How do you get a small protein to hold on to a surface that is both acidic and greasy? The site considered here, on a nucleotidyltransferase domain-containing protein from Bacillota, mixes aspartates and glutamate with leucines, isoleucine and valine, spread across helices, strands and loops. A binder has to find partners for the polar groups while covering the hydrocarbon between them.

The target sequence: MEQAIWEELAEGMANILGDKLEAVILYGSYARGTQDAESDIDIALILRGKPDRNTADHLQDFLTDMDIKHGKLFSVVDIDADRFVRLQNVLPFYRNIQTEGVVLWKTA

The starting design, a 66-residue minibinder: MSFSREFRRELLRIFREARRRAGGDLEPVEREFERLLDRELGEDPDDERRKRRARRLFREVIDELR

Predicted complex (target, then binder):
């Protein structure tokens, strides 16, 4: 079931990114429920600062493993947490994430 | 270095093709996989590690299909 996939994704990202991770947000066709068999899984990562090289490499390895395991492309964009808050009413892309996004994980 | 979205899409396409050919001739898929690595990754230490990891993953999938 897709819920198990979302939990696997969110837990893996949280383990890798630690305190830098503010939120994992599903958006696009999967968030709207309009996905088809060829749809990418669109993910916004809301981050506090840029991960170091080792963490970024680990995340890339994790995402590649997830792609192969689930036969779907996990299309991830990194968004700075402060920029997301400041520009949510300016940038249509950030507004769309806010209005239609499904929060898969959020820091306590 | 992070893999480009296009690289990951090509990699996924190759793994899908290998799965489609399960029980058949996988050599063309293996050649295509190596050509992708040679085209997209260089010879610096980081890319060599990534090639080794990708090859390990690909071999695991191929072994499951035999």
């Amino acid at each position: 079931m897709e819920q198990a996939i979302w939990e696997e994704l969110a837990e893996g990202m949280a383990n890798i990114l630690g305190d830098k991770l503010e939120a994992v947000i599903l958006y696009g066709s999967y968030a709207r429920g309009t996905q088809d068999a060829e749809s990418d899984i669109d993910i916004a990562l809301i981050l506090r600062g840029k991960p170091d090289r080792n963490t970024a490499d680990h995340l890339q390895d994790f995402l590649t493993d997830m792609d192969i395991k689930h036969g779907k492309l996990f299309s991830v964009v990194d968004i700075d947490a402060d920029r997301f808050v400041r520009l949510q009413n300016v940038l249509p892309f950030y507004r769309n994430i806010q209005t239609e996004g499904v929060v898969l994980w959020k820091t306590a | 270095m992070s893999f480009s979205r296009e690289f990951r899409r090509e990699l996924l396409r190759i793994f899908r093709e290998a799965r489609r050919r399960a029980g058949g001739d996988l050599e063309p898929v293996e050649r295509e996989f190596e050509r992708l690595l040679d085209r997209e990754l260089g010879e610096d230490p980081d890319d060599e590690r990534r090639k080794r990891r990708a090859r390990r993953l690909f071999r695991e999938v191929i072994d499951e299909l035999r």

The structures, and every gain, loss or tie reported here, are computational estimates, not measurements. Each variant makes one change to the parent sequence, meaning the best design so far, and is compared with it.

## R8Q in helix 1

Is binding worse or better with R8Q? Worse, according to the prediction. The binder's R8 forms a salt bridge with target D67, donates a hydrogen bond to the backbone of F74 and rests against L73. Glutamine is shorter and uncharged, so it probably cannot do all these jobs at once. The variant has no reliable pose to confirm this, and R8 stays.

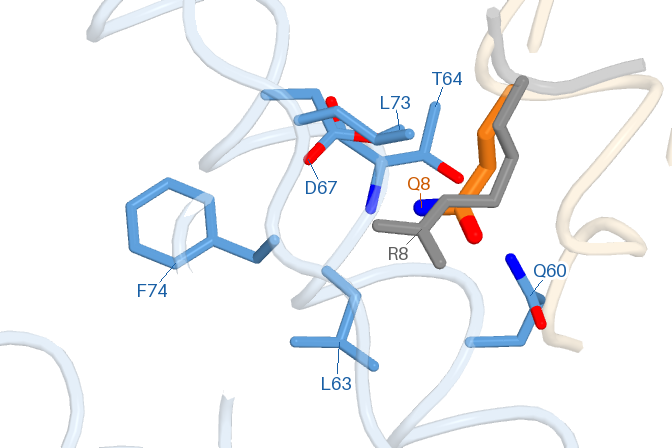
R8Q laid onto the parent's pose, with the old side chain in gray, the new one in orange and target residues, including D67, L73 and F74, in blue. Here and below, any dashes link polar atoms that lie close in one sampled model; the text follows the consensus of the predictions, so the two can differ.

## F15Y in helix 1

Does F15Y improve or worsen binding? Neither; the prediction looks neutral. Both rings lie against target I68, and the added hydroxyl finds no partner. Elsewhere, binder F3 loses its contact with target Q60, at no apparent cost. The parent sequence keeps F15.

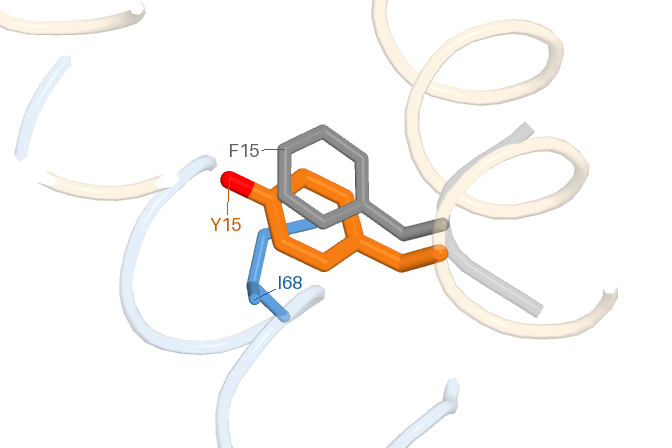
F15Y beside target I68.

## R50Y in helix 3

Would R50Y count as an affinity-maturing change? No, predicted affinity stays flat. The binder's R50 pairs with target D57 but also sits near the positive charge of target R53. Tyrosine gives up both the attraction and the repulsion, which may cancel, and only grazes Q60 and T64. Binder L12 also trades contact with target G71 for D67. The change is not kept.

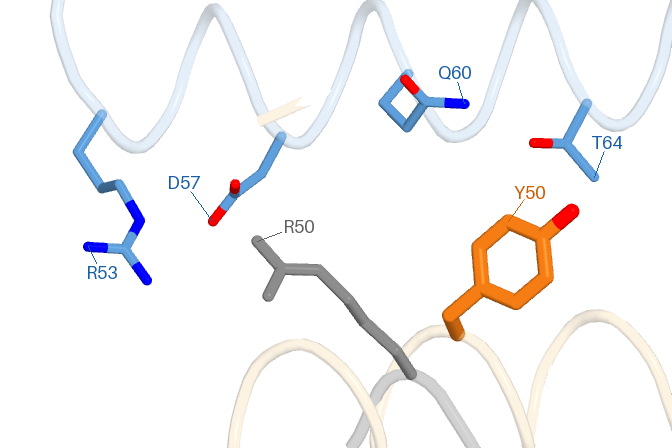
R50Y with target R53, D57, Q60 and T64.

## V61L in helix 3

With V61L, is binding tightened or loosened? Seemingly neither, in the model. Binder V61 only brushes target I68, and the longer leucine makes no lasting contact with the target. There appears to be little at stake here, and valine remains.

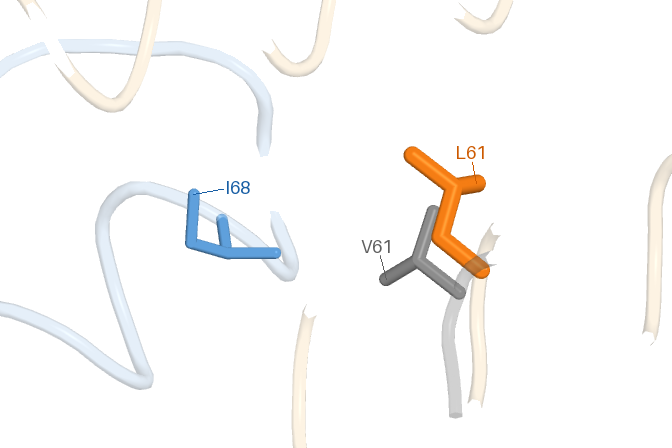
V61L near target I68.

## S2G in the N-terminal loop

Up, down or flat: how does S2G affect binding? Flat, as computed. Binder S2 sits against target Q60, and glycine, with no side chain, hardly reaches it. That small contact seems to contribute little. The parent sequence is unchanged.

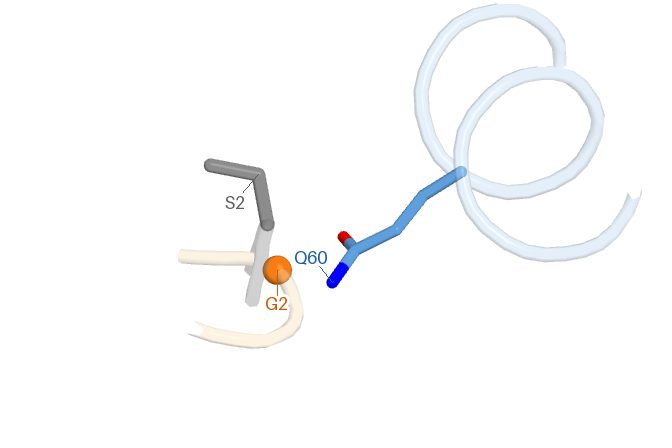
S2G beside target Q60.

## R19T in helix 1

What does R19T do to the strength of the complex? It is predicted to weaken it. Binder R19 hydrogen-bonds to the backbone of target I68. Threonine can donate a hydrogen bond too, but it is probably too short to reach, and its branched shape suits a helix less well. The model cannot place this variant with confidence, and R19 is retained.

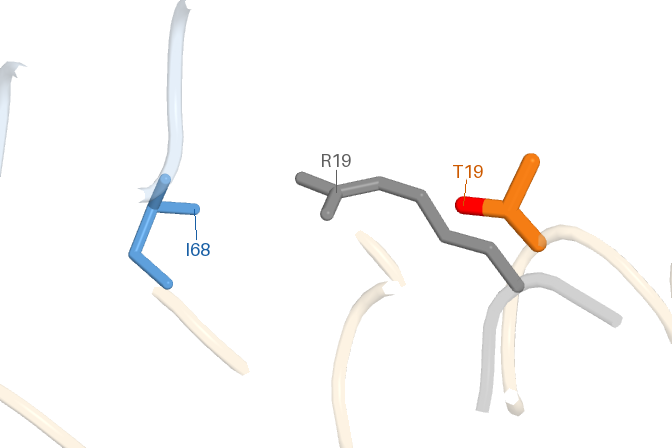
R19T near target I68.

## R16Y in helix 1

Is binding worse or better with R16Y? The modelled binding is worse. Binder R16 donates a hydrogen bond to the backbone of G71, in a target loop. A stiff, neutral ring is plausibly a poor substitute for a flexible, charged arm here, though the variant's pose is too uncertain to show what happens. R16 stays.

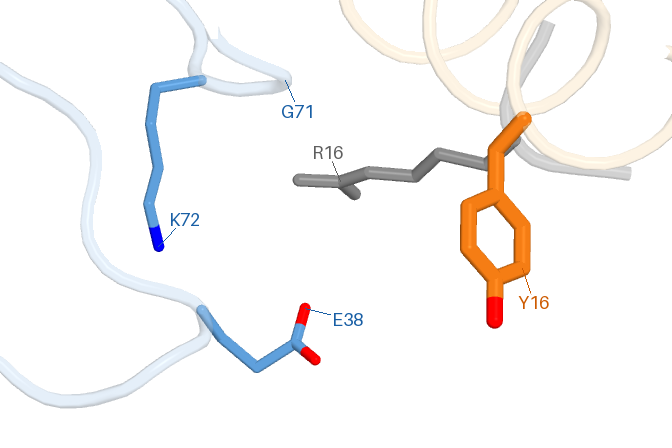
R16Y with target E38, G71 and K72.

## M1S at the N-terminus

Does M1S improve or worsen binding? It is predicted to improve it. Binder M1 only skims target R53 and D57, and serine has no persistent contact at all. The differences appear elsewhere: binder S4 gains a hydrogen bond to target Q60 and R8 settles against L63, while F3 leaves Q60 and R5 loses its salt bridge to D40.

A smaller first residue may let the loop sit differently, but this mix of gains and losses gives no clear explanation. The M1S variant becomes the parent sequence.

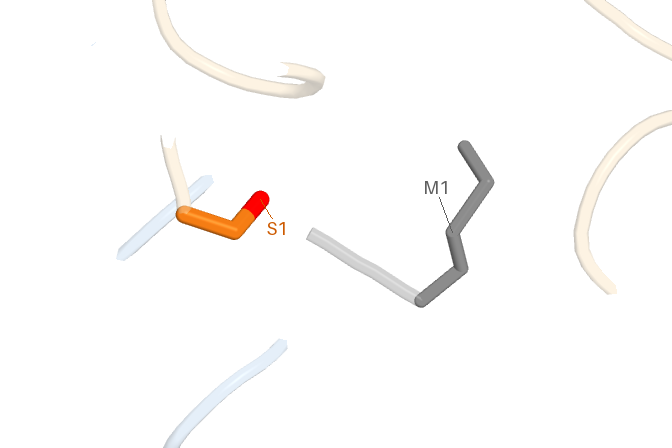
M1S, with the old binder laid onto the new pose and no target residue close enough to draw.

## S4D in the N-terminal loop

Would S4D count as an affinity-maturing change? Yes, predicted affinity rises. Binder S4 lies against target Q60 and hydrogen-bonds to it, whereas aspartate makes only glancing contact, so the interface does not explain the gain. Aspartate often stabilizes the start of a helix, and it might do so here for helix 1. S4D joins M1S in the parent sequence.

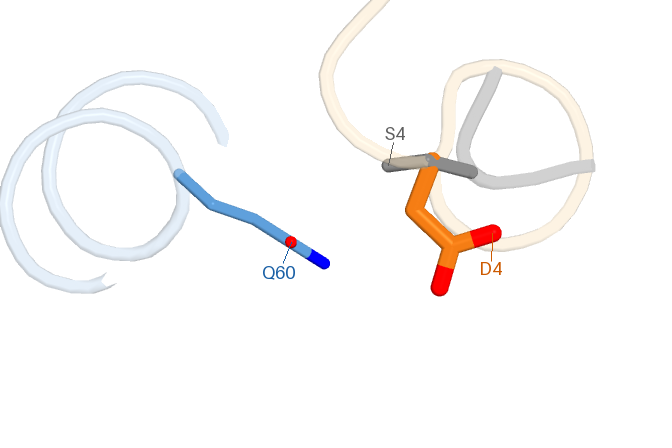
S4D beside target Q60.

## R19Y in helix 1

With R19Y, is binding tightened or loosened? Much loosened, by the look of the prediction. The hydrogen bond from binder R19 to the backbone of target I68 disappears, and tyrosine finds no stable contact in its place. Since both small threonine and bulky tyrosine fall short, the position seems to depend on arginine's combination of reach, flexibility and hydrogen-bond donors. The change is dropped.

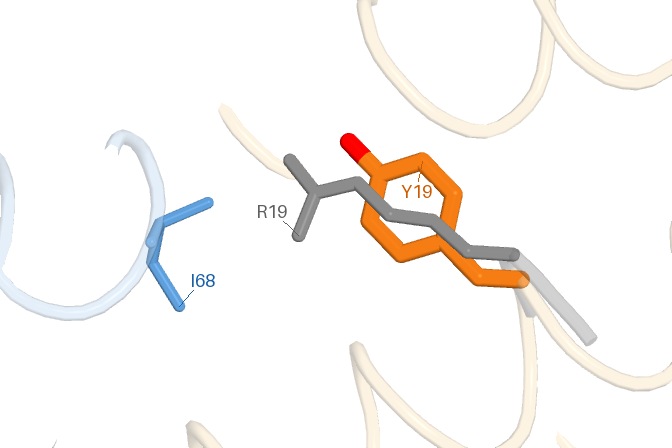
R19Y near target I68.

## L12T in helix 1

Up, down or flat: how does L12T affect binding? Sharply down, as computed. Binder L12 nestles against target G71, K72 and L73. Threonine keeps G71 and K72 but misses L73, and binder R5 loses L73 as well. A smaller, more polar side chain probably leaves this hydrophobic spot poorly covered, and a new contact between binder F3 and target T64 does not make up for it. L12 stays.

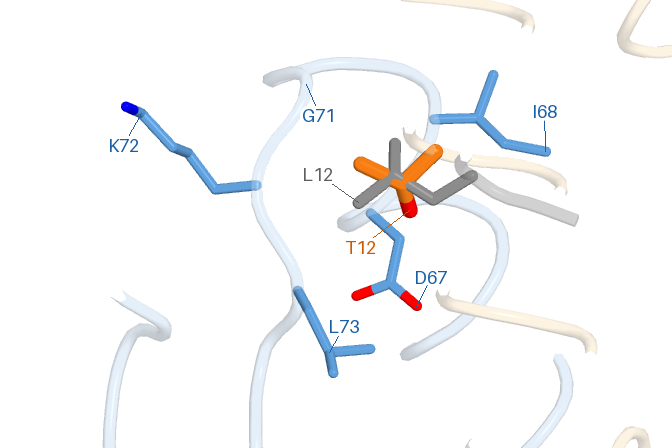
L12T with target D67, I68, G71, K72 and L73.

## R8S in helix 1

What does R8S do to the strength of the complex? It weakens the modelled complex greatly. In the current parent sequence, binder R8 runs along target L63, T64 and L73 while bonding to D67 and the F74 backbone. Serine has neither the length nor the charge for that. As with glutamine, no trustworthy pose emerges, which suggests that R8 helps anchor the whole binder. It is retained.

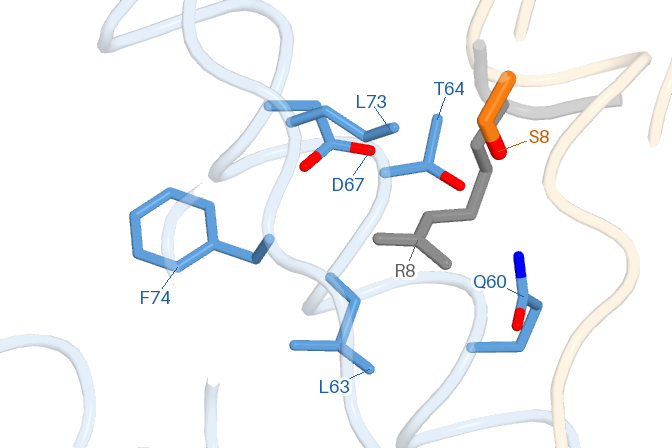
R8S with target Q60, L63, T64, D67, L73 and F74.

## L12R in helix 1

Is binding worse or better with L12R? Far worse, the model says. Arginine touches target L73 and forms a salt bridge with D40, but gives up leucine's contacts with G71 and K72, and the binder shifts. Binder R9 loses its own bridge to D40, R16 its hydrogen bond to G71 and R5 its contact with L73.

In helix 3, R50 gains a bridge to target D61 and L57 meets D65. These gains apparently cannot repay the loss of leucine's fit and the contacts around it. The parent sequence stands.

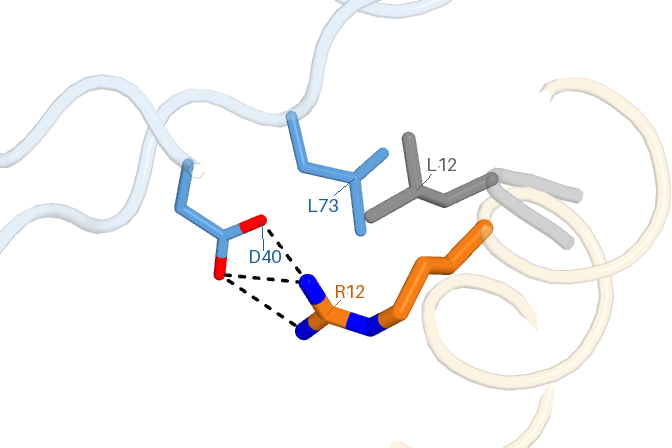
L12R with target D40 and L73, the old binder laid onto the new pose.

## L57Y in helix 3

Does L57Y improve or worsen binding? It worsens predicted binding considerably. Binder L57 rests on target I68. Tyrosine keeps that contact and also lies against D65 and hydrogen-bonds to it, so the contacts alone do not account for the loss. The ring may be too bulky, or may shield the aspartate from water at a cost. L57 is kept.

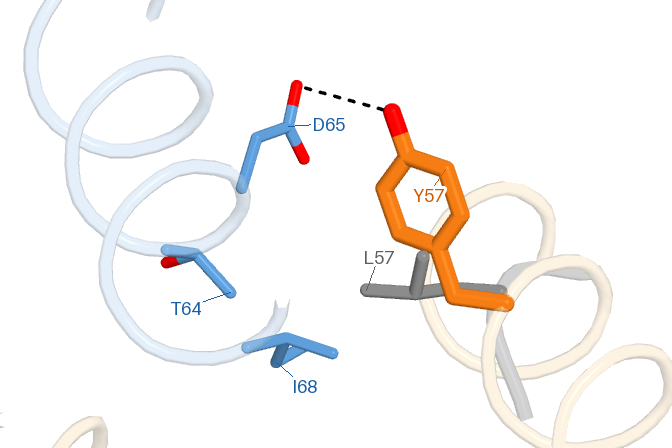
L57Y with target T64, D65 and I68.

## L11M in helix 1

Would L11M count as an affinity-maturing change? No, it erodes predicted affinity. Leucine and methionine both make only faint contact with target T64 and I68, so the interface offers no explanation. Leucine may simply support the binder's own packing better. The change is set aside.

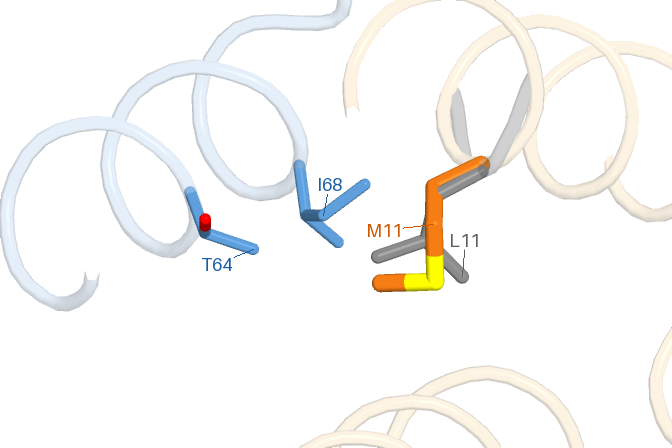
L11M near target T64 and I68.

## F3Y in the N-terminal loop

With F3Y, is binding tightened or loosened? Greatly tightened, by the look of the prediction. In the current parent sequence, binder F3 lies on a hydrophobic patch formed by target L59, L63 and V76. Tyrosine keeps those contacts, extends to A56, Q60 and D78, and hydrogen-bonds to D78.

The likely advantage is that the ring covers the greasy patch while the hydroxyl meets a carboxylate at its edge. The same added hydroxyl had no such partner at binder position 15. F3Y enters the parent sequence.

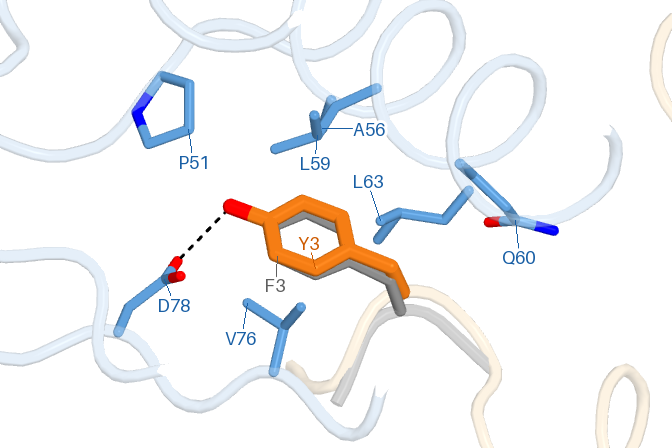
F3Y with target A56, L59, Q60, L63, V76 and D78.

## Y3N in the N-terminal loop

Up, down or flat: how does Y3N affect binding? Steeply down, in the prediction. Asparagine holds none of tyrosine's contacts with the hydrophobic patch or with target D78. Binder R8 also loses touch with target T64, while R16 is relieved of its closeness to the like-charged target K72. A hydrogen-bonding group seems to be of little use here without a ring to fill the patch and carry it to D78. Y3 stays.

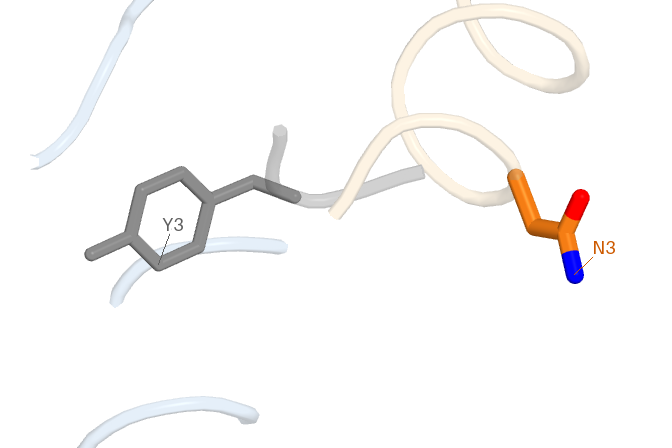
Y3N, with the old binder laid onto the new pose and no target residue close enough to draw.

## L12F in helix 1

What does L12F do to the strength of the complex? It is expected to weaken it severely. Phenylalanine keeps leucine's contacts with target G71 and K72, but touches D67 in place of L73. Binder R5 and R8 also lose L73, and R16 loses its hydrogen bond to G71. Taken with threonine and arginine, this suggests that the spot needs leucine's size and shape as well as its hydrophobicity. The change is not kept.

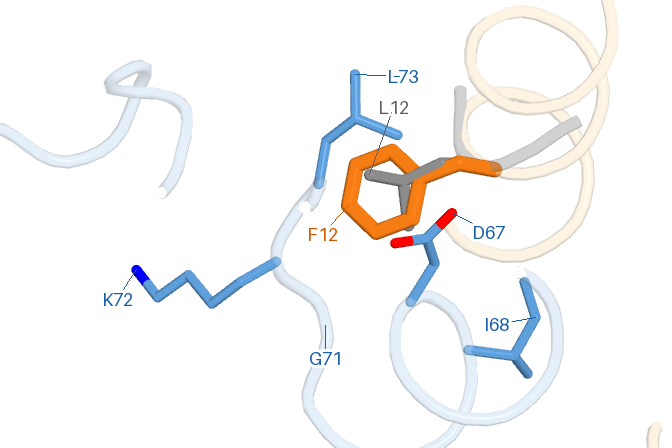
L12F with target D67, I68, G71, K72 and L73.

## What this target wants

The best design carries M1S, F3Y and S4D. It is predicted to bind far better than the starting design, and its interface is modelled with confidence.

Its sequence: SSYDREFRRELLRIFREARRRAGGDLEPVEREFERLLDRELGEDPDDERRKRRARRLFREVIDELR

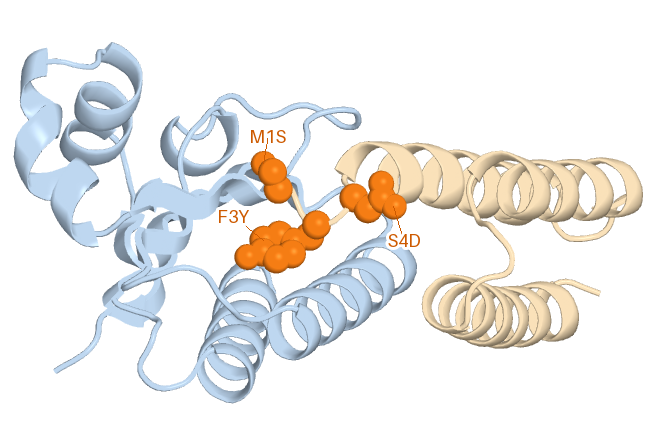
The whole final complex, with the target in pale blue, the binder in pale orange and the side chains that differ from the start as orange spheres.

The predictions favor tyrosine at binder position 3, covering target L59, L63 and V76 and hydrogen-bonding to D78. In the same loop they prefer serine to methionine at position 1 and aspartate to serine at position 4, possibly for the binder's own shape.

Along helix 1, they favor leucine at position 12, fitted against target G71, K72 and L73, with arginines on either side. R8 pairs with target D67 and bonds to the F74 backbone, while R16 and R19 reach the backbone at G71 and I68. In the final model, R16 also pairs with target E38. Leucine is preferred to the alternatives tried at binder positions 11 and 57, while positions 2, 15, 50 and 61 each tolerate the one change tested.

Other contacts appear in the final model but were never tested directly. Binder R5 hydrogen-bonds to target S75 and R9 pairs with D40. From helix 3, binder R49 pairs with target D61, binder R53 with D61 and D65, and binder D46 with target R53.

The predictions argue against trading the arginines at binder positions 8, 16 and 19 for neutral residues, removing the ring at position 3, or putting a smaller, bulkier or charged side chain at position 12. They also warn against chasing a new salt bridge or hydrogen bond for its own sake: the polar groups they favor work alongside a snug hydrophobic fit.